# Design review of a nanobody against DsrE

The site on the sulfur reduction protein DsrE from Micrococcaceae posed a mixed chemical problem. A binder had to cover hydrophobic side chains and pair with a strand's backbone while accommodating acidic residues, a histidine and an arginine.

Target sequence: MNGPAERHVLLHATQGPEDIARAVAALATLGESLPDARISVIVNGKALAGVRKDAEPIDPASRTQVFACELGMSRNGITADDLQEGLGTVPSAVVALAAGQLDGAAYIRI

Starting nanobody: EVQLVESGGGLVQPGGSLTLSCAASGFTFSRATMAWYRQAPGKKRELVAGVNQYGMIRYMDSVKGRFTISRDNAKNSVYLQMNSLRAEDTAVYYCAAGLNTSDFEEVDYWGQGTLVTVSS

In silico complex, binder last:
């Protein structure tokens, strides 16, 4: 038995760590405007510097919706212990973004 | 009929490793969020690790770096590799499935559970 399709919005932070704060702000706005949509922030590339514990703190209320790319973490020497608390991961940001969009998710590069 | 069949539990010494497996049938596995929960005596059942249909993964903080969740859509299976086991990891571990959702805490079906005991 299949349930109704989930609506999903993927916010992509990839060019620098400051993109994470902009993505979190957009997440909050989208959550108010689209309360039935699930919203996730996918972080890769140069933005990964911002997922570290020693970077600017990500808003604690939003951390469970932020996912760091494991391949990118490995390339940048970021371990699970280095991540800010509450963040999730994806094995590959590209795969997650592609799979979500092929399943109907909206994509917004921040 | 939906079935989730766990295996791999047992008795292990602190610092040891176990791999839990969950074989699933009766639903479109590739569209499900799969998770491992655990429940120790007198405690609430808690999410240990989850992986949704897009590959997004979340771990409880106390297991990060020690446990690895993975899924194999071709085999309709989800796994939990548990390394560096500690006494506080002792619990019944449950496979969980949320159908057509990416939410790690929306569970539609539970397995019967497999006991993991970490004791010297």
């Amino acid at each position: 038995m299949n349930g109704p399709a989930e609506r999903h919005v993927l916010l992509h932070a990839t060019q620098g760590p400051e993109d994470i704060a902009r993505a979190v702000a957009a997440l909050a706005t989208l959550g108010e405007s689209l309360p039935d949509a699930r919203i996730s922030v996918i972080v890769n590339g140069k933005a990964l510097a911002g997922v570290r514990k020693d970077a600017e703190p990500i808003d604690p209320a939003s951390r469970t919706q932020v996912f760091a790319c494991e391949l990118g973490m490995s390339r940048n020497g970021i371990t699970a212990d280095d991540l800010q608390e509450g963040l999730g991961t994806v094995p590959s940001a590209v795969v997650a973004l592609a799979a979500g969009q092929l399943d109907g998710a909206a994509y917004i590069r921040i | 009929e939906v079935q989730l069949v766990e295996s791999g539990g047992g008795l292990v010494q602190p610092g040891g490793s176990l791999t839990l497996s969950c074989a699933a049938s009766g639903f479109t596995f590739s569209r499900a969020t799969m998770a491992w929960y655990r429940q120790a005596p007198g405690k609430k059942r808690e999410l240990v690790a989850g992986v949704n249909q897009y590959g997004m993964i979340r771990y409880m903080d106390s297991v990060k770096g020690r446990f690895t969740i993975s899924r194999d859509n071709a085999k309709n299976s989800v796994y939990l590799q548990m390394n560096s086991l500690r006494a506080e990891d002792t619990a019944v571990y449950y496979c969980a499935a949320g159908l057509n959702t990416s939410d790690f805490e929306e569970v539609d079906y539970w397995g019967q559970g497999t006991l993991v005991t970490v004791s010297s």

Residues are numbered sequentially along each chain, not by an antibody scheme. All structures and binding effects are predictions, not measurements, and could be mistaken.

Initially, the binder's CDR2 lay against the target's strands and a helix, while CDR3 reached target Glu6, Arg38 and Phe67. Each trial made swaps in the incumbent, the best binder so far.

Trial 1. For the S102D/F104M variant, binding probably deteriorated. In CDR3, Asp102 formed a salt bridge with target Arg38 but put negative charge beside target Glu6, to which serine had hydrogen-bonded. Met104 only grazed target Phe67, where phenylalanine had packed. Either change could have outweighed the new bridge.

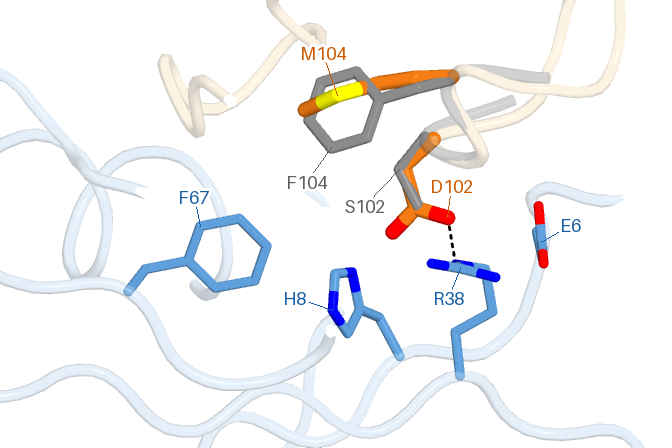
S102D/F104M near target Glu6, His8, Arg38 and Phe67, with old side chains gray, new ones orange and target residues blue. These views use one predicted model apiece and draw its polar contacts as dashes; the description keeps to bonds found in a majority of the models.

Trial 2. With Y54T/R58Y, predicted binding came out far weaker than the incumbent's. In CDR2, Tyr54 had rested against target His8, Ala99 and Gly100 and hydrogen-bonded to target Asp103, while Arg58 had met target Thr64. The variant could not be placed reliably; threonine may have been too short to replace the ring.

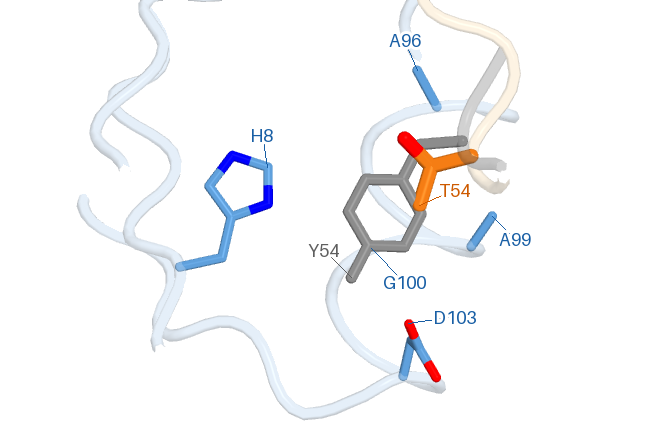
Y54T near target His8, Ala99 and Asp103.

Trial 3. When T28H/Y54S/N100Q/D103Y was modeled, the complex was greatly destabilized, and no dependable structure emerged. Binder Thr28 and Asn100 had been peripheral. Likelier causes were the loss of the Tyr54 ring and of the salt bridge from binder Asp103 to target Arg38.

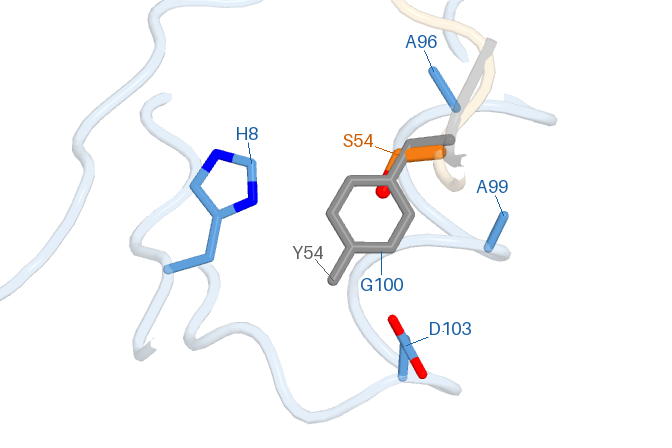
Y54S near target His8, Gly100 and Asp103.

Trial 4. The complex bearing M56N/S102K was likely far looser than the incumbent's. Met56 had occupied a hydrophobic patch formed by target Ile42, Phe67 and Val90. Polar asparagine probably suited it poorly, and Lys102 may have repelled target Arg38, although the geometry was too uncertain to tell.

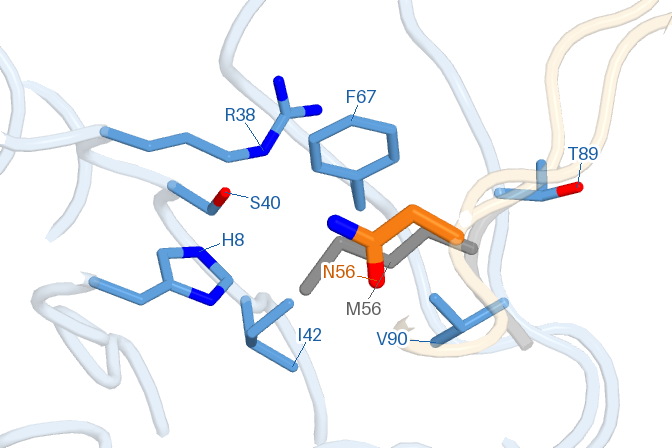
M56N near target Ile42, Phe67 and Val90.

Trial 5. For the M56L/N100S variant, binding probably improved, making it the incumbent. Leu56 kept the hydrophobic patch while giving up target Ser40, and Ser100 remained marginal. Framework Asp61 gained a hydrogen bond to the backbone of target Gly86. Less flexible than methionine, leucine may have filled the patch at lower cost, but its effect was not isolated.

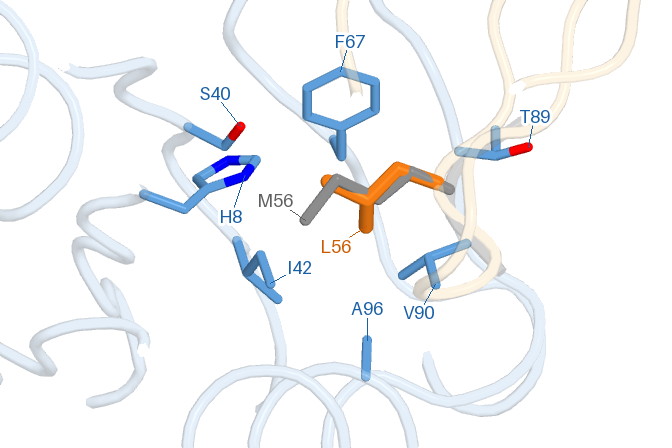
M56L near target Ser40, Ile42, Phe67 and Val90.

Trial 6. With R31F/G55T/L56I/T101S, computed binding came out far weaker. Of the replaced residues, only Leu56 had made substantial contact in the incumbent. Adjacent beta-branched side chains at 55 and 56 might have distorted CDR2, but there was no trustworthy structure to check.

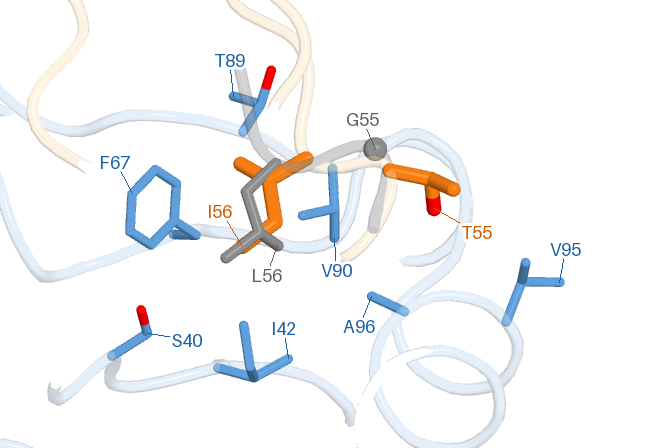
G55T/L56I near target Ile42, Phe67, Thr89 and Val90.

Trial 7. When Y54H/S102W was modeled, the complex was destabilized. His54 preserved the hydrogen bond to target Asp103 but no longer reached target His8. Trp102 lay against target His8 and Arg38, yet lost serine's hydrogen bonds to target Glu6. The added bulk, and a new backbone bond from binder Thr101 to that glutamate, apparently did not compensate.

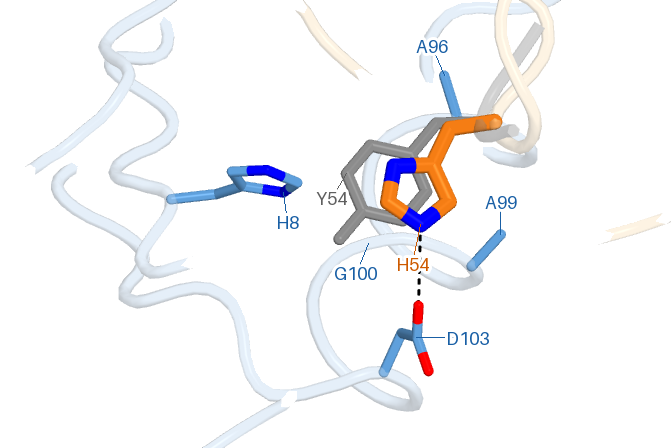
Y54H near target His8, Ala99 and Asp103.

Trial 8. The complex bearing R31F/Y54F was likely much looser than the incumbent's, with no reliable arrangement found. Arg31 in CDR1 had lacked a steady partner in the incumbent, so suspicion fell on losing the tyrosine hydroxyl that could bond to target Asp103. However, R31F had also been present in trial 6 and could have contributed.

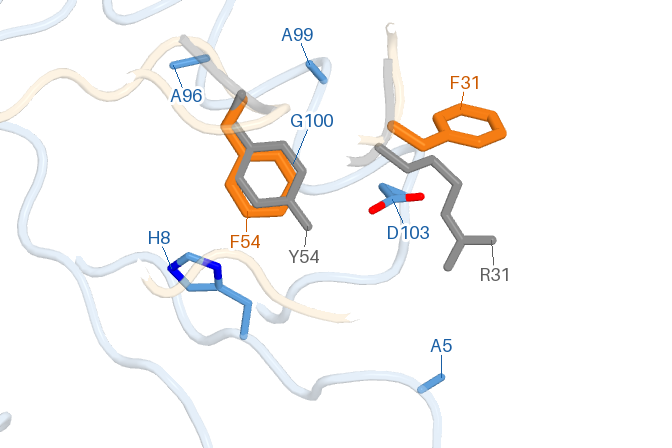
R31F/Y54F near target Ala5, His8 and Asp103.

Trial 9. For the G55E/I57K variant, binding probably improved, and both swaps were carried forward. Glu55 packed against target Pro91, which glycine had only brushed. Lys57, like isoleucine, touched that proline and paired backbone to backbone with target Thr89. Fuller coverage of the proline may have helped; neither new charge formed an evident salt bridge.

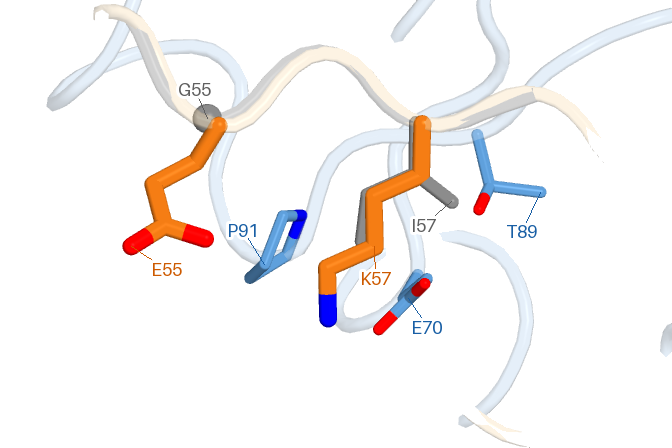
G55E/I57K near target Glu70, Thr89 and Pro91.

Trial 10. With E55L/K57I, predicted binding came out weaker than the incumbent's. Leu55 merely skimmed target Pro91, while Ile57 retained lysine's contacts. Greater hydrophobicity alone did not seem to be what this edge of the site needed.

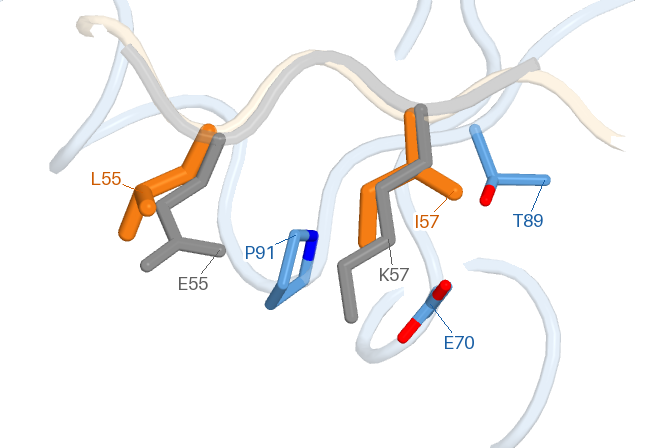
E55L/K57I near target Glu70, Thr89 and Pro91.

Trial 11. When R58Q/S100N/T101Y/E105R was modeled, the complex was stabilized, and this became the incumbent. Gln58 replaced arginine's packing against target Thr64 with a hydrogen bond to its backbone. Tyr101 traded threonine's hydrogen bonds to target Glu6 and His8 for packing against both. The restored Asn100 made little contact and Arg105 none that lasted, so binder positions 58 and 101 were the more plausible contributors.

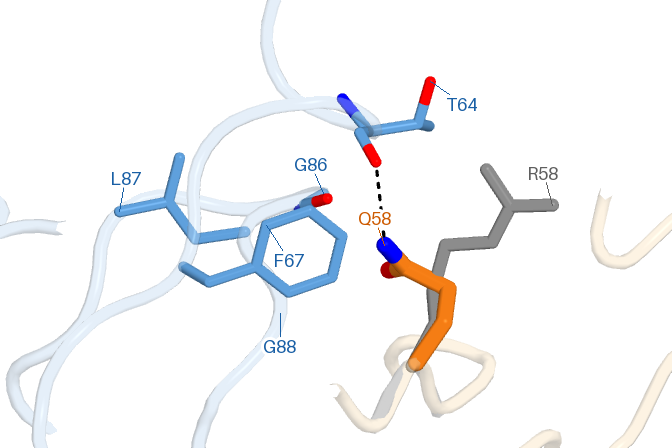
R58Q near target Thr64, Gly86 and Gly88.

Trial 12. The complex bearing L56W/Y101Q was likely looser than the incumbent's. Trp56 reached beyond the patch to target His8, Leu10, Ser40 and Ala96, but binder Tyr54 lost target His8, Lys57 lost target Pro91, and framework Lys64 lost its bond to target Leu87. Gln101 offered a backbone bond to target Glu6 in place of ring packing. The large indole may have gained its contacts by displacing its neighbors.

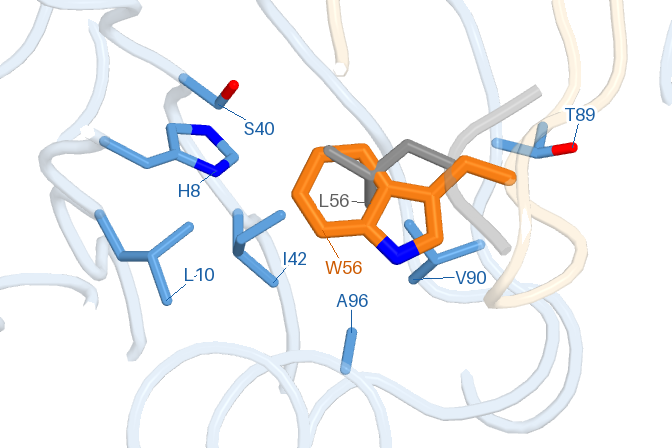
L56W near target His8, Leu10, Ile42 and Ala96.

Trial 13. For the Y54G/K57H/Q58N/Y101L variant, binding probably deteriorated sharply. Both tyrosines that had met target His8 were gone, and the amide that had reached target Thr64 was shortened. Without a credible bound structure, these losses could not be weighed separately.

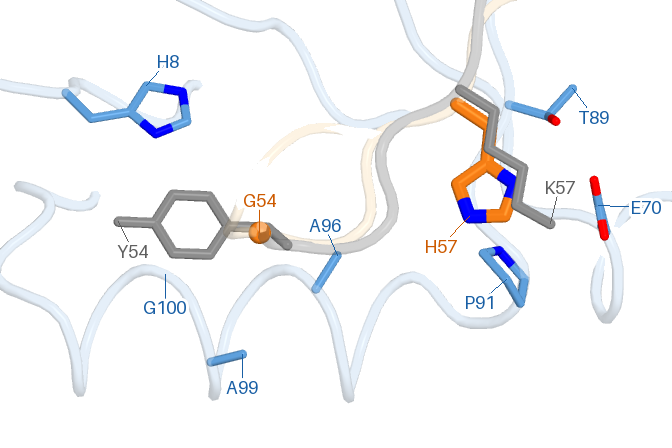
Y54G/K57H near target His8, Thr89, Pro91 and Ala99.

Trial 14. With K57A/Y101N, computed binding came out far weaker. Ala57 kept the backbone pairing with target Thr89 but lost target Pro91. Asn101 made a backbone hydrogen bond to target Arg38 instead of covering target Glu6 and His8. Backbone bonds apparently could not make up for side-chain packing lost in both loops.

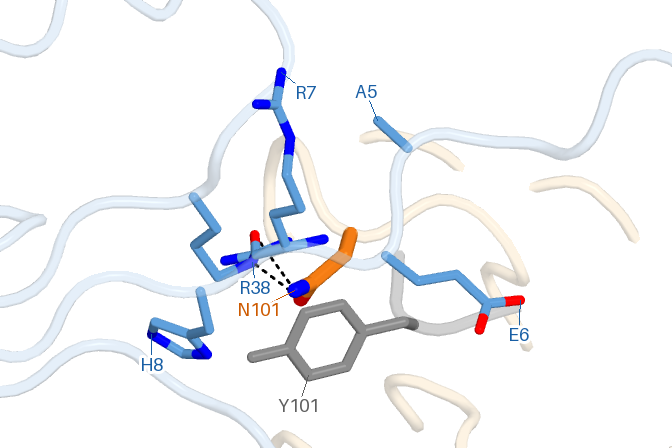
Y101N near target Glu6, His8 and Arg38.

Trial 15. When L56M/K57I/Q58R/Y101T was modeled, the complex was strongly destabilized. All four swaps restored starting residues. Met56 and Ile57 still packed, and Arg58 bonded to the backbone of target Gly86 rather than Thr64. The clearest loss was at Thr101, which scarcely reached target Glu6 and Arg38.

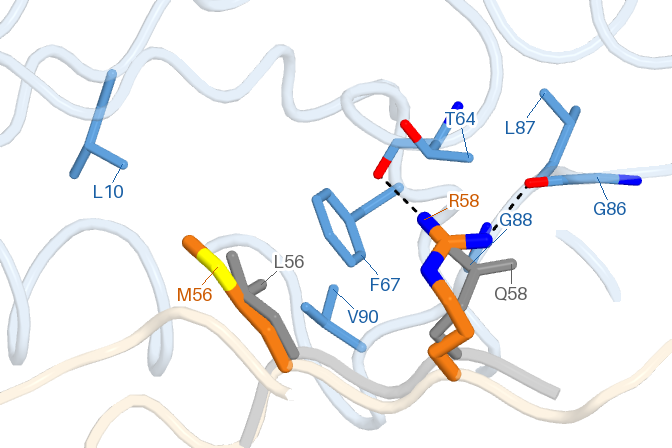
L56M/Q58R near target Thr64, Phe67, Gly86 and Val90.

Trial 16. The complex bearing L56M/Y101T was likely looser than the incumbent's. Met56 covered the same patch as leucine, Thr101 hydrogen-bonded to target Glu6 without replacing the ring's packing, and Lys57 slipped off target Pro91. The setback was smaller than in trial 15, suggesting that binder Lys57, Gln58 or both had value.

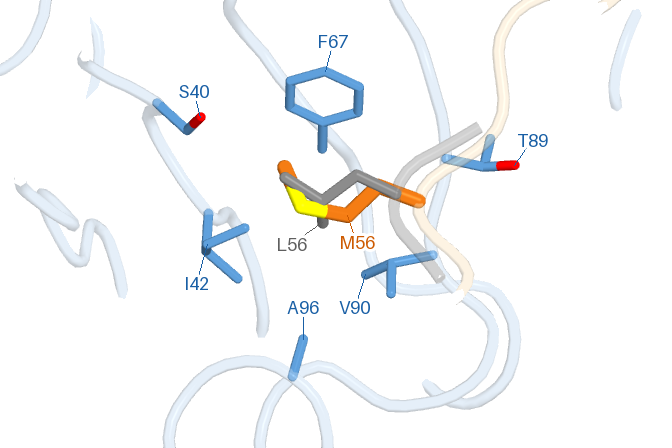
L56M near target Ile42, Phe67 and Val90.

Trial 17. For the Q58Y/Y59S variant, binding probably deteriorated. Tyr58 exchanged glutamine's hydrogen bond to target Thr64 for glancing contacts, and Ser59 lost a faint touch on target Thr89. A flexible amide plausibly suited the target's backbone better than a rigid ring, though Tyr59 may also have supported the binder's own fold.

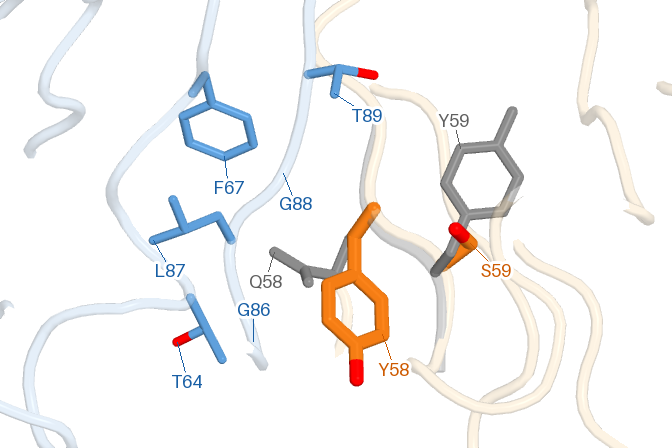
Q58Y/Y59S near target Thr64, Gly88 and Thr89.

Trial 18. With L56M/K57M/Y101T/E106D, predicted binding came out weaker than the incumbent's. Both methionines preserved their predecessors' contacts, but Thr101 again substituted a hydrogen bond for ring packing. Asp106, shorter than glutamate, lost the salt bridge to target Arg38. Because L56M/Y101T had already fared worse alone, the bridge's worth remained unclear.

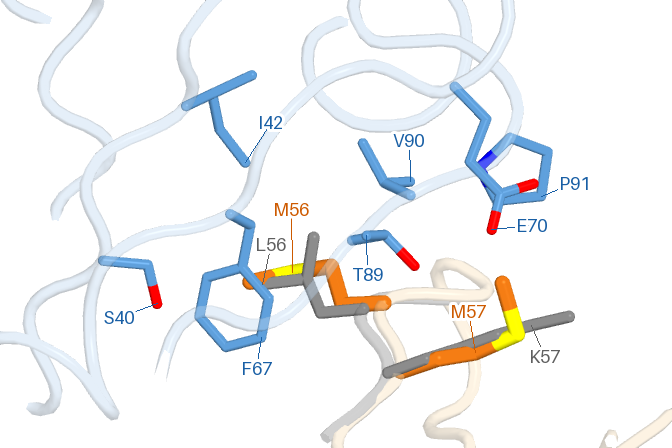
L56M/K57M near target Ile42, Phe67, Thr89 and Pro91.

The best design came from trial 11 and differed from the start by G55E/M56L/I57K/R58Q/T101Y/E105R. Its predicted binding was far better than the starting nanobody's, with moderate confidence in the modeled interface.

Final nanobody: EVQLVESGGGLVQPGGSLTLSCAASGFTFSRATMAWYRQAPGKKRELVAGVNQYELKQYMDSVKGRFTISRDNAKNSVYLQMNSLRAEDTAVYYCAAGLNYSDFREVDYWGQGTLVTVSS

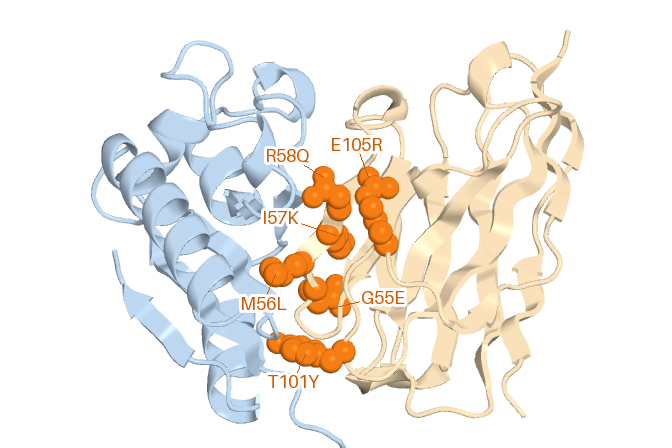
The final complex, with the target pale blue, the binder pale orange and side chains that differ from the start as orange spheres.

The predictions favored an interface centered on CDR2, although every preference was inferred from combined swaps. Position 54 suited tyrosine, with a ring against target His8, Ala99 and Gly100 and a hydrogen bond to target Asp103. Position 56 suited leucine, a medium hydrophobe against target Ile42, Phe67 and Val90. Long, charged Glu55 and Lys57 covered target Pro91, the backbone at 57 paired with target Thr89, and Gln58 bonded to the backbone of target Thor64.

In CDR3, the favored arrangement placed aromatic Tyr101 on target Glu6 and His8, Phe104 on target Phe67, and acidic Glu106 beside target Arg38. Framework Asp61 and Lys64 added bonds to the target's backbone, though Asp61 remained close to the like charge of target Glu85.

The predictions disfavored combinations that replaced binder Tyr54, put polar, beta-branched or very bulky residues at 56, shrank 57 to alanine, placed tyrosine at 58, removed the rings at 101 or 104, or added charge or bulk at 102.